# Shaping a minibinder against RecX

Target, the bacterial regulatory protein RecX: MTTPNHQIRCYSAALKMLMRREHSKLELFNKLQLKGYDDEIIDSAITQLVEQNYQSDERFAEAFILMRFNQGKGPVRIASELKLRGISSFNLSDFDWFKSAKEIRKKKFGDIVSLDFKEQAKQKRFLQSRGFNLDQINQSF

Starting binder, 86 residues: MSRRRRRRRRRFRDKDYLRELSKEREKRLLEFAKKFAKEFLKQAEKNKDPKERKEYKKLIKEMLKELIEEIIEIRKKDPDYYNYDD

Predicted complex (target, then binder):
């Protein structure tokens, strides 16, 4: 049996998290579970926050993509990170990932394109670790 | 108009855009904190047990104070200060 005290505490904890930044439902659920709240109390709190439009998976995805883009991350990595946070539907098409890959390579390694095969492979591995796909990496040179 | 809207959606580097998002979020959460206090204090007055009613009111006041402190902290921070790895 849940008490009103636990429900208010869970709701308040979730609201404080949302005040700091957007969160996905799964993110909120996992963080609240780690704080020791029962699943039913968590579901009730999240349902209420969604209904009040204080939580939105769509706003979370938009904010997350934008922040990761500014951090120099590529779309492959961003998509993987979104799925881990419970986001199965999102739009990456608003960003120029080819331009981003080129800018990130130039920032890390300089504007001049190396003719050394081993150096190019090093740079490609770096861009791959940032989450760019093969076409984006190749066109960055 | 369409070009202006597309630019704002595609270019996060505009710090004014980040500030507008932060202001809208703050406004929404402040209005929610006021609604939270009004509804839960009203519900606390309906509790028949005086000891539980007093404890419930104390909890609501503490949480409202924490929410207000959080809003103040958000206002002090650079709009680019968001940590998605916490």
């Amino acid at each position: 049996m849940t008490t009103p005290n636990h429900q208010i505490r869970c709701y308040s904890a979730a609201l404080k998290m949302l005040m700091r930044r957007e969160h996905s439902k799964l993110e909120l659920f996992n963080k609240l579970q780690l704080k020791g709240y029962d699943d039913e109390i968590i579901d009730s709190a999240i349902t209420q926050l969604v209904e009040q439009n204080y939580q939105s998976d769509e706003r979370f995805a938009e904010a997350f993509i934008l922040m990761r883009f500014n951090q120099g991350k590529g779309p492959v990595r961003i998509a993987s990170e979104l799925k881990l946070r419970g986001i199965s539907s999102f739009n990456l098409s608003d960003f120029d990932w080819f331009k981003s890959a080129k800018e990130i390579r130039k920032k890390k390694f300089g504007d001049i394109v190396s003719l050394d095969f081993k150096e190019q492979a090093k740079q490609k591995r770096f861009l791959q670790s940032r989450g760019f796909n093969l076409d984006q990496i190749n066109q960055s040179f | 108009m369409s070009r202006r809207r597309r630019r704002r959606r595609r270019r996060f580097r505009d710090k004014d855009y980040l500030r507008e998002l932060s202001k809208e979020r703050e406004k929404r959460l402040l209005e929610f904190a006021k609604k939270f206090a009004k509804e839960f204090l009203k519900q606390a007055e309906k509790n028949k047990d005086p000891k539980e009613r007093k404890e419930y009111k104390k909890l609501i006041k503490e949480m409202l104070k924490e929410l207000i402190e959080e809003i103040i902290e958000i206002r002090k921070k650079d709009p680019d200060y968001y940590n998605y790895d916490d």

The site has a helical stretch where target I8, Y11, L15 and M19 offer nonpolar surface around S12, bordered by positively charged K16, R20 and R21. Target F60, F64 and M67 form another nonpolar patch. The binder covers the first region with two helices and reaches the second with its tail loop. All structures and outcomes here are computed predictions, not laboratory measurements.

## Variant 1

Problem: What follows from swapping R to K at position 6, L to H at position 67 and D to L at position 80?

Solution: The combination is predicted to be helpful and becomes the current lead. In helix 2, binder L67 rests against target L15 and K16, whereas H67 touches L15 and M19 and hydrogen-bonds to S12, which leucine's side chain cannot do. In the binder's loops, L80 gains contact with target N70 and position 6 stays unengaged. Histidine plausibly helps, but no swap is isolated.

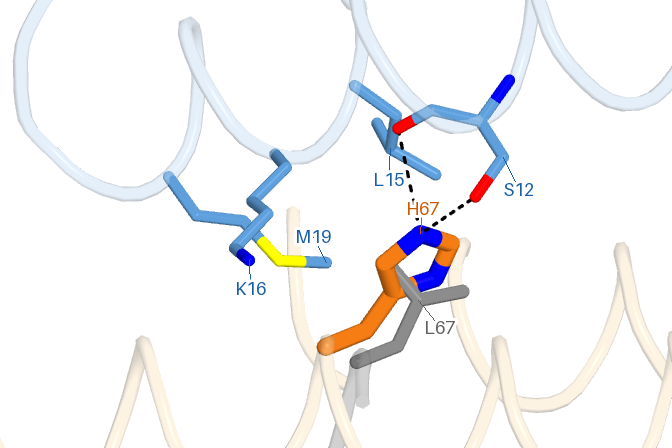
L to H at position 67, with the old side chain gray, the new one orange and target S12, L15, K16 and M19 blue. Each close-up shows one of several predicted models, with close polar atoms joined by dashes; the discussion ignores those that don't recur across predictions.

## Variant 2

Problem: How do L to Q at position 59, M to F at position 63 and L to Q at position 80 fare?

Solution: They are predicted to be very harmful, leaving no reliable binding arrangement. In the current lead, helix 2 residues L59 and M63 together cover target N5, I8, R9 and S12. Added polarity or bulk may spoil that fit.

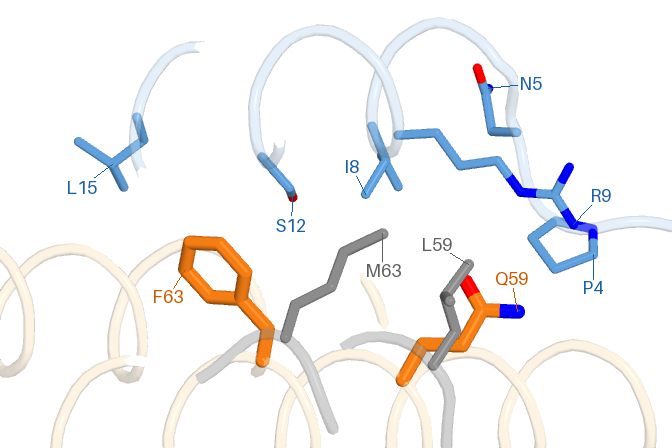
L to Q at position 59 and M to F at position 63, near target N5, I8, R9 and S12.

## Variant 3

Problem: What about E to W at position 70, Y to Q at position 82 and D to E at position 86?

Solution: Predicted binding is far weaker, and the binder cannot be placed with confidence. Tryptophan cannot keep the salt bridge from binder E70 to target R20, though both tail swaps may also disturb contacts with target R21.

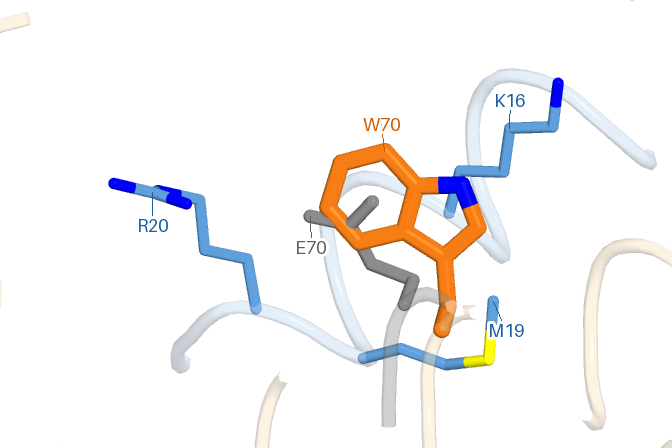
E to W at position 70, beside target K16, M19 and R20.

## Variant 4

Problem: What does Y to F at position 84, in the tail, do?

Solution: Removing this hydroxyl is predicted to be harmful. Both rings lie against target R21, F60, F64 and M67, and the backbone hydrogen bond to target R85 survives. The contacts offer no clear explanation.

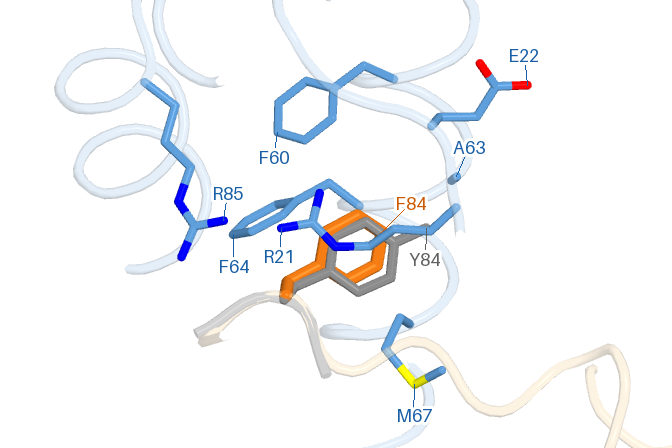
Y to F at position 84, among target R21, F60, F64 and M67.

## Variant 5

Problem: How does the binder respond to D to V at position 14 and M to L at position 63?

Solution: It is predicted to bind more tightly, and both swaps join the current lead. In helix 1, binder D14 only grazes target N70, while V14 meets target L66 and F69, nonpolar partners that suit valine. Binder L63 keeps target I8 and S12 but releases R9. Either swap could be responsible.

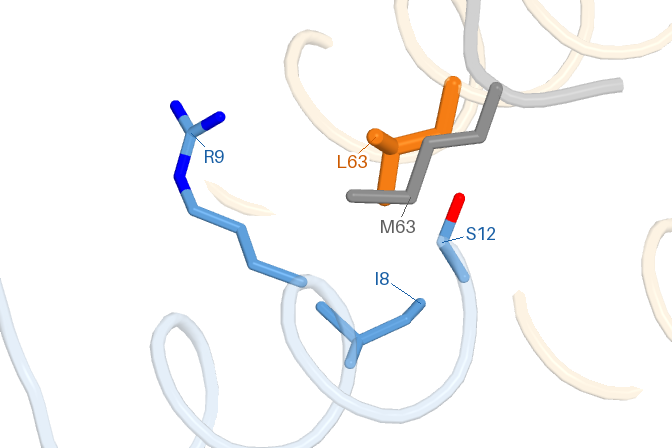
M to L at position 63, beside target I8, R9 and S12.

## Variant 6

Problem: What comes of R to D at position 3, R to G at position 7 and V to H at position 14?

Solution: The set is predicted to be harmful. Binder loop positions 3 and 7 have no lasting target contact before or after. Binder H14 merely brushes target L66 and F69, so losing valine's packing there is a plausible cause.

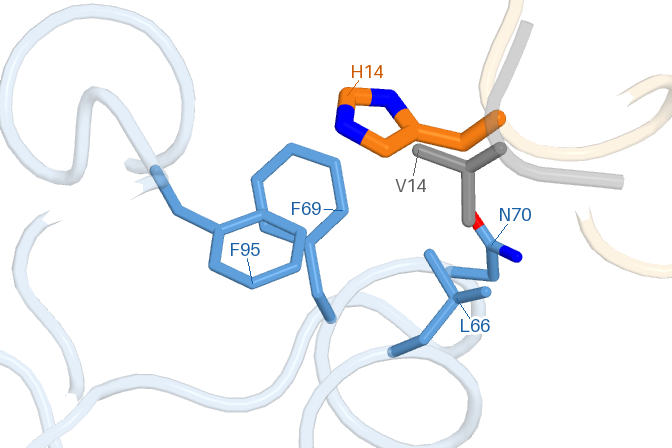
V to H at position 14, near target L66, F69 and N70.

## Variant 7

Problem: What happens in helix 1 with K to P at position 15 and R to H at position 25?

Solution: This variant is predicted to bind more weakly. Binder P15 loses lysine's contact with target N70. Binder R25 hydrogen-bonds to the backbone of target L18, M19 and R20, but the shorter histidine keeps only the bond to L18. Both losses may matter.

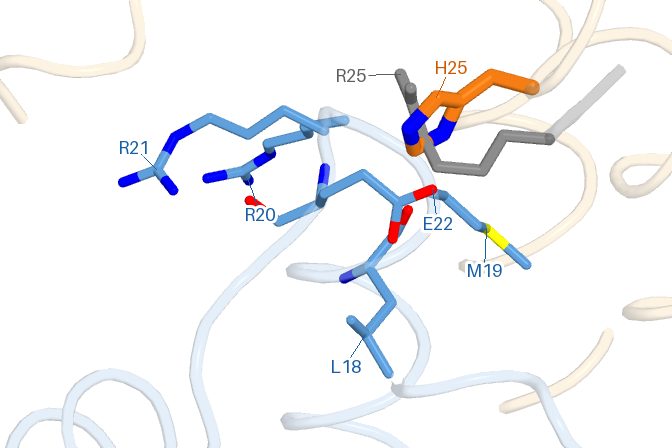
R to H at position 25, alongside target L18 through E22.

## Variant 8

Problem: Where do L to Q at position 18, F to M at position 36 and L to F at position 59 take the design?

Solution: Predicted binding becomes much weaker, and the binder shifts. In helix 1, position 18 keeps target L66 but loses M67, and position 36 loses target Y11. Binder F59 retains leucine's partners, which hints that the damage lies in helix 1.

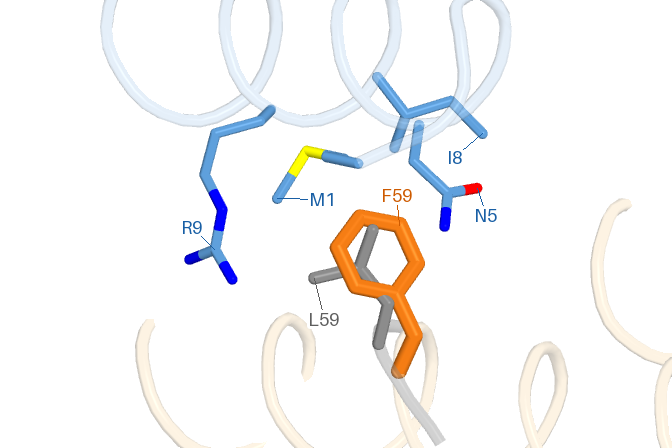
L to F at position 59, beside target N5, I8 and R9.

## Variant 9

Problem: What is the effect of R to K at position 25, F to V at position 36 and L to A at position 80?

Solution: The trio is predicted to be very harmful, and no dependable complex emerges. Lysine may not reproduce binder R25's hydrogen bonds to the target backbone, and valine may be too short to reach target Y11.

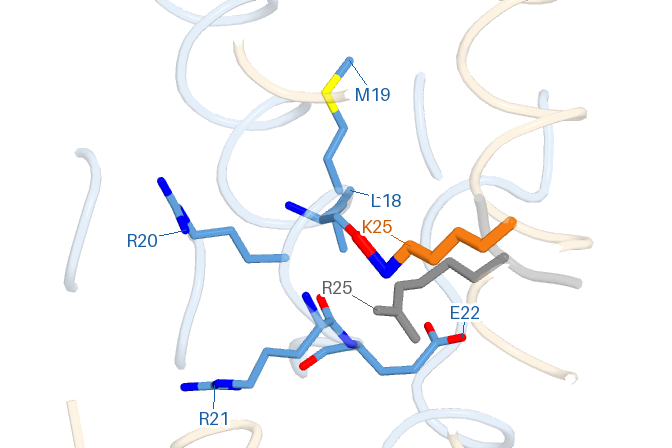
R to K at position 25, near target L18, M19 and R20.

## Variant 10

Problem: How do L to V at position 63 and Y to R at position 84 compare with the current lead?

Solution: Far weaker binding is predicted, with the binder's placement uncertain. Arginine would bring charge to target F60, F64 and M67, where binder Y84 supplies a ring. Valine, which favors helices less than leucine, may also fit poorly against target I8 and S12.

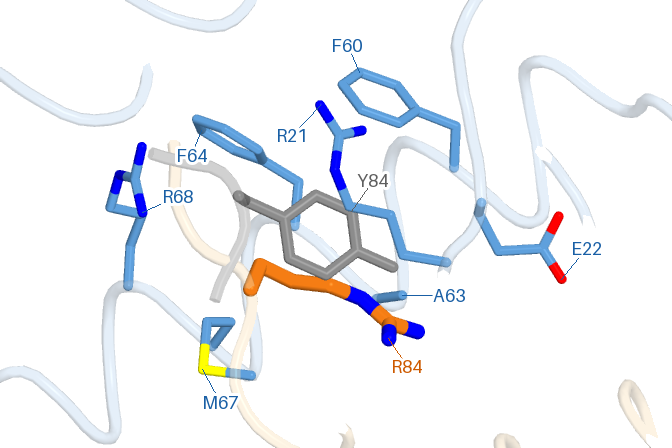
Y to R at position 84, overlaid on the earlier design's pose near target F60, F64 and M67.

## Variant 11

Problem: What does R to H at position 25 do alone?

Solution: It is predicted to be harmful. Binder H25 gains a hydrogen bond to target E22 but loses those to the backbone of target M19 and R20. Arginine's reach and multiple donors seem better suited to this arrangement.

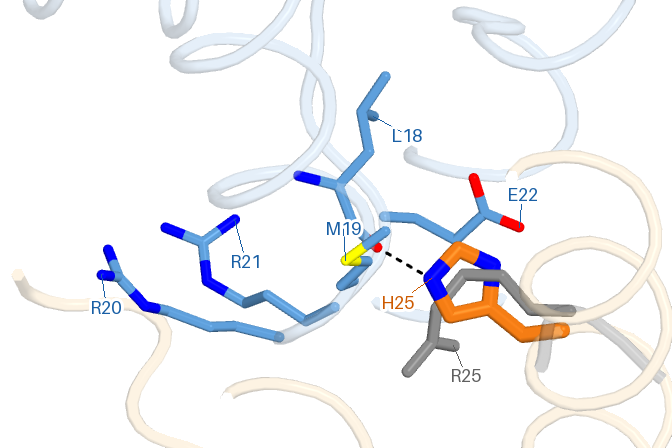
R to H at position 25, with target L18, M19, R20 and E22.

## Variant 12

Problem: What results from K to H at position 15 and F to I at position 40?

Solution: These helix 1 swaps are predicted to be very harmful together. Binder position 15 loses target N70 and position 40 loses target I8, while binder Y56 also leaves target P4 and I8. The large ring may help hold that end of the interface together.

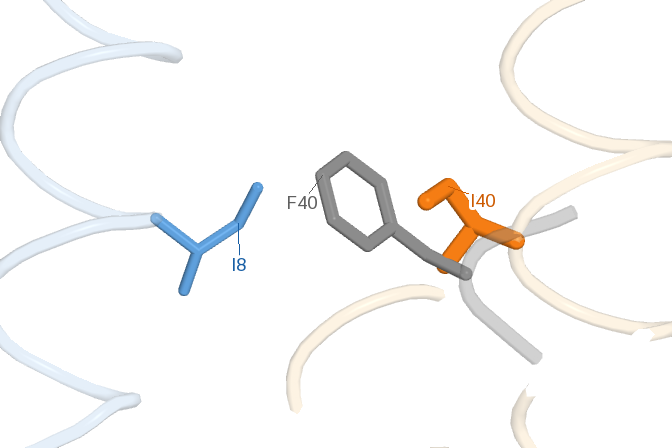
F to I at position 40, near target I8.

## Variant 13

Problem: How does F to M at position 32, in helix 1, fare?

Solution: The variant is predicted to bind far more tightly and becomes the current lead. Binder F32 touches target Y11 and Y54, whereas M32 meets L15, M19 and Y54. The binder shifts: its Y81 gains target M67, while its R25 loses its hydrogen bonds to the target. Flexible methionine may let the nonpolar surfaces settle together better.

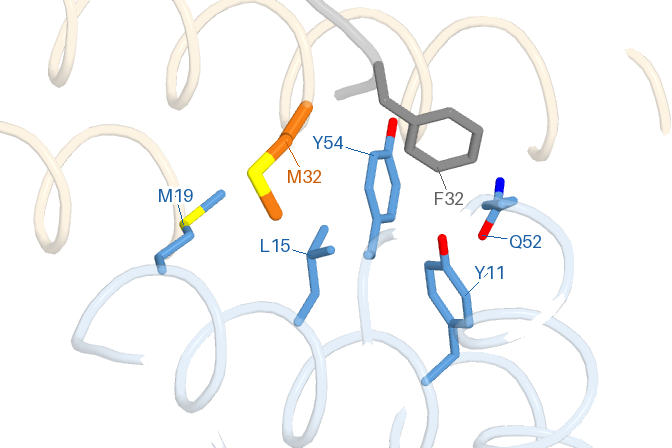
F to M at position 32, among target Y11, L15, M19 and Y54.

## Variant 14

Problem: What about E to M at position 70 and N to D at position 83?

Solution: The pair is predicted to be harmless but brings no gain, so it is not kept. Binder M70 gives up the salt bridge to target R20 and lies along K16, M19 and R20, perhaps compensating. Binder position 83 bonds to target R21 through its backbone with either side chain.

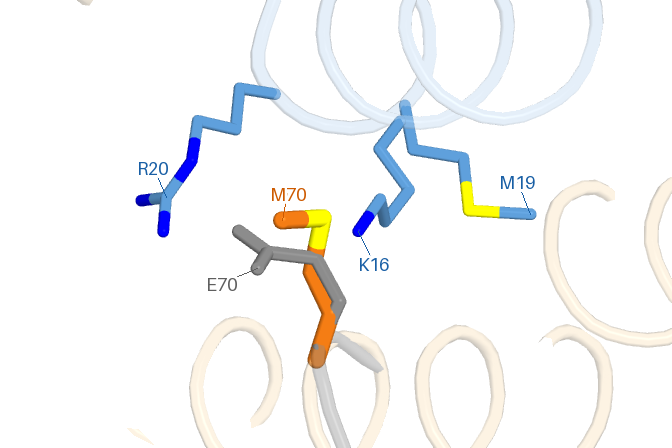
E to M at position 70, beside target K16, M19 and R20.

## Variant 15

Problem: What follows from Y to L at position 81, in the tail?

Solution: Predicted binding is about the same, and the current lead stays. Binder Y81 rests on target M67, while leucine only skims it, suggesting that this contact contributes little.

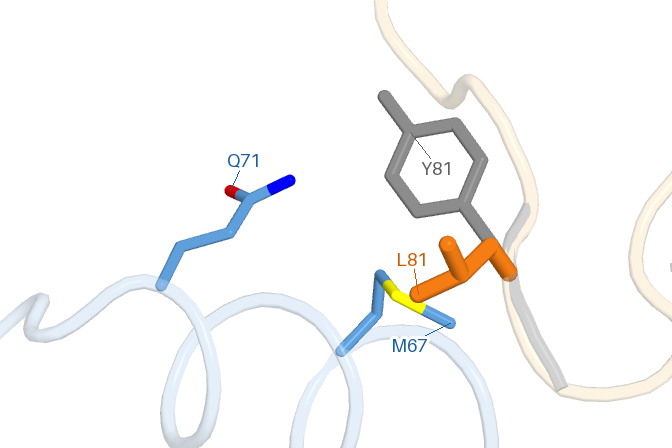
Y to L at position 81, near target M67 and Q71.

## Variant 16

Problem: What does A to L at position 33, in helix 1, do?

Solution: The swap is predicted to be harmful. Binder A33 grazes target M19, yet leucine finds no stable target partner, and binder M32 and I74 both lose M19. The extra bulk may disturb the surrounding packing.

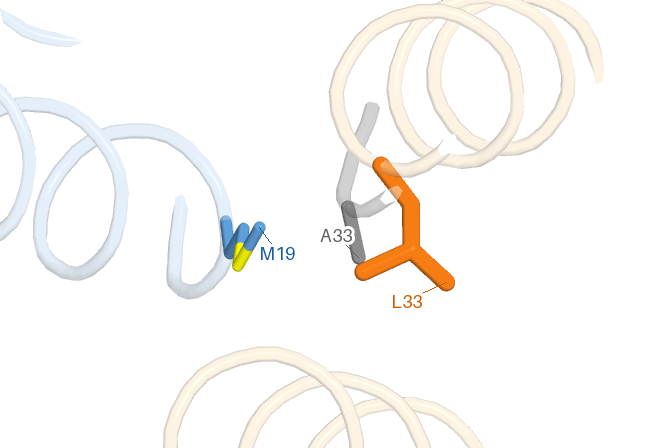
A to L at position 33, near target M19.

## Variant 17

Problem: How do R to H at position 25, E to K at position 31 and Y to F at position 84 combine?

Solution: The variant is predicted to bind more weakly. Binder H25 bonds to the backbone of target L18 and M19, where R25 is now unengaged. Binder K31 brushes target Y54, and binder F84 keeps tyrosine's partners. These contacts do not explain the decline, though the swaps at 25 and 84 are each predicted to be harmful alone in earlier leads.

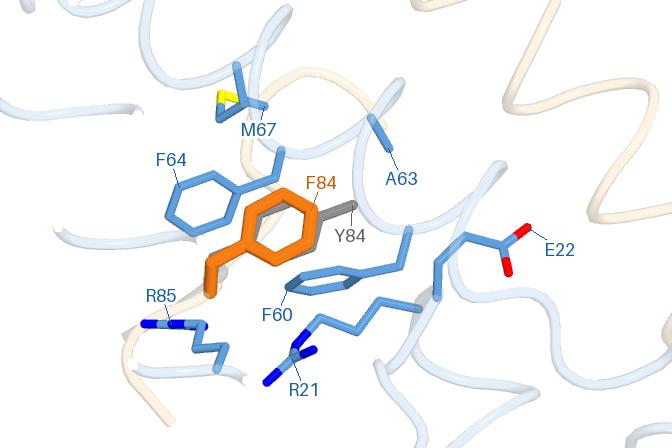
Y to F at position 84, with target F60, A63, F64 and M67.

## The final design

The best design overall is variant 13, predicted to bind far more tightly than the start. It carries K6, H67 and L80 from variant 1, V14 and L63 from variant 5, and its own M32.

Final sequence: MSRRRKRRRRRFRVKDYLRELSKEREKRLLEMAKKFAKEFLKQAEKNKDPKERKEYKKLIKELLKEHIEEIIEIRKKDPLYYNYDD

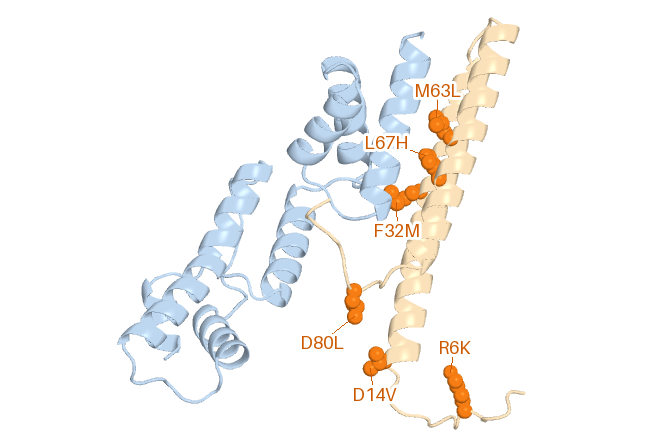
The final complex, with the target pale blue, the binder pale orange and side chains that differ from the start as orange spheres.

## What RecX wants from a binder

The predictions favor a closely fitted nonpolar face over target I8, Y11, L15 and M19. Flexible methionine at binder position 32 has the clearest support. Aromatic rings at 36 and 40, leucines at 59 and 63, and a histidine at 67 that hydrogen-bonds to target S12 also appear favored, though that evidence comes from combined swaps.

In the binder's tail, the predictions favor tyrosine at 84 against target F60, F64 and M67. Acidic binder residues E66, E70, D85 and D86 pair with the target's lysines and arginines, although methionine at 70 is tolerated alongside aspartate at 83. Binder position 81 accepts leucine.

The predictions argue against leucine in place of the small alanine at binder position 33, phenylalanine at 84, and histidine for arginine at 25, even though R25 has no lasting target contact in the final model. Combinations that remove the ring at 36, 40 or 84 are all predicted to bind far more weakly.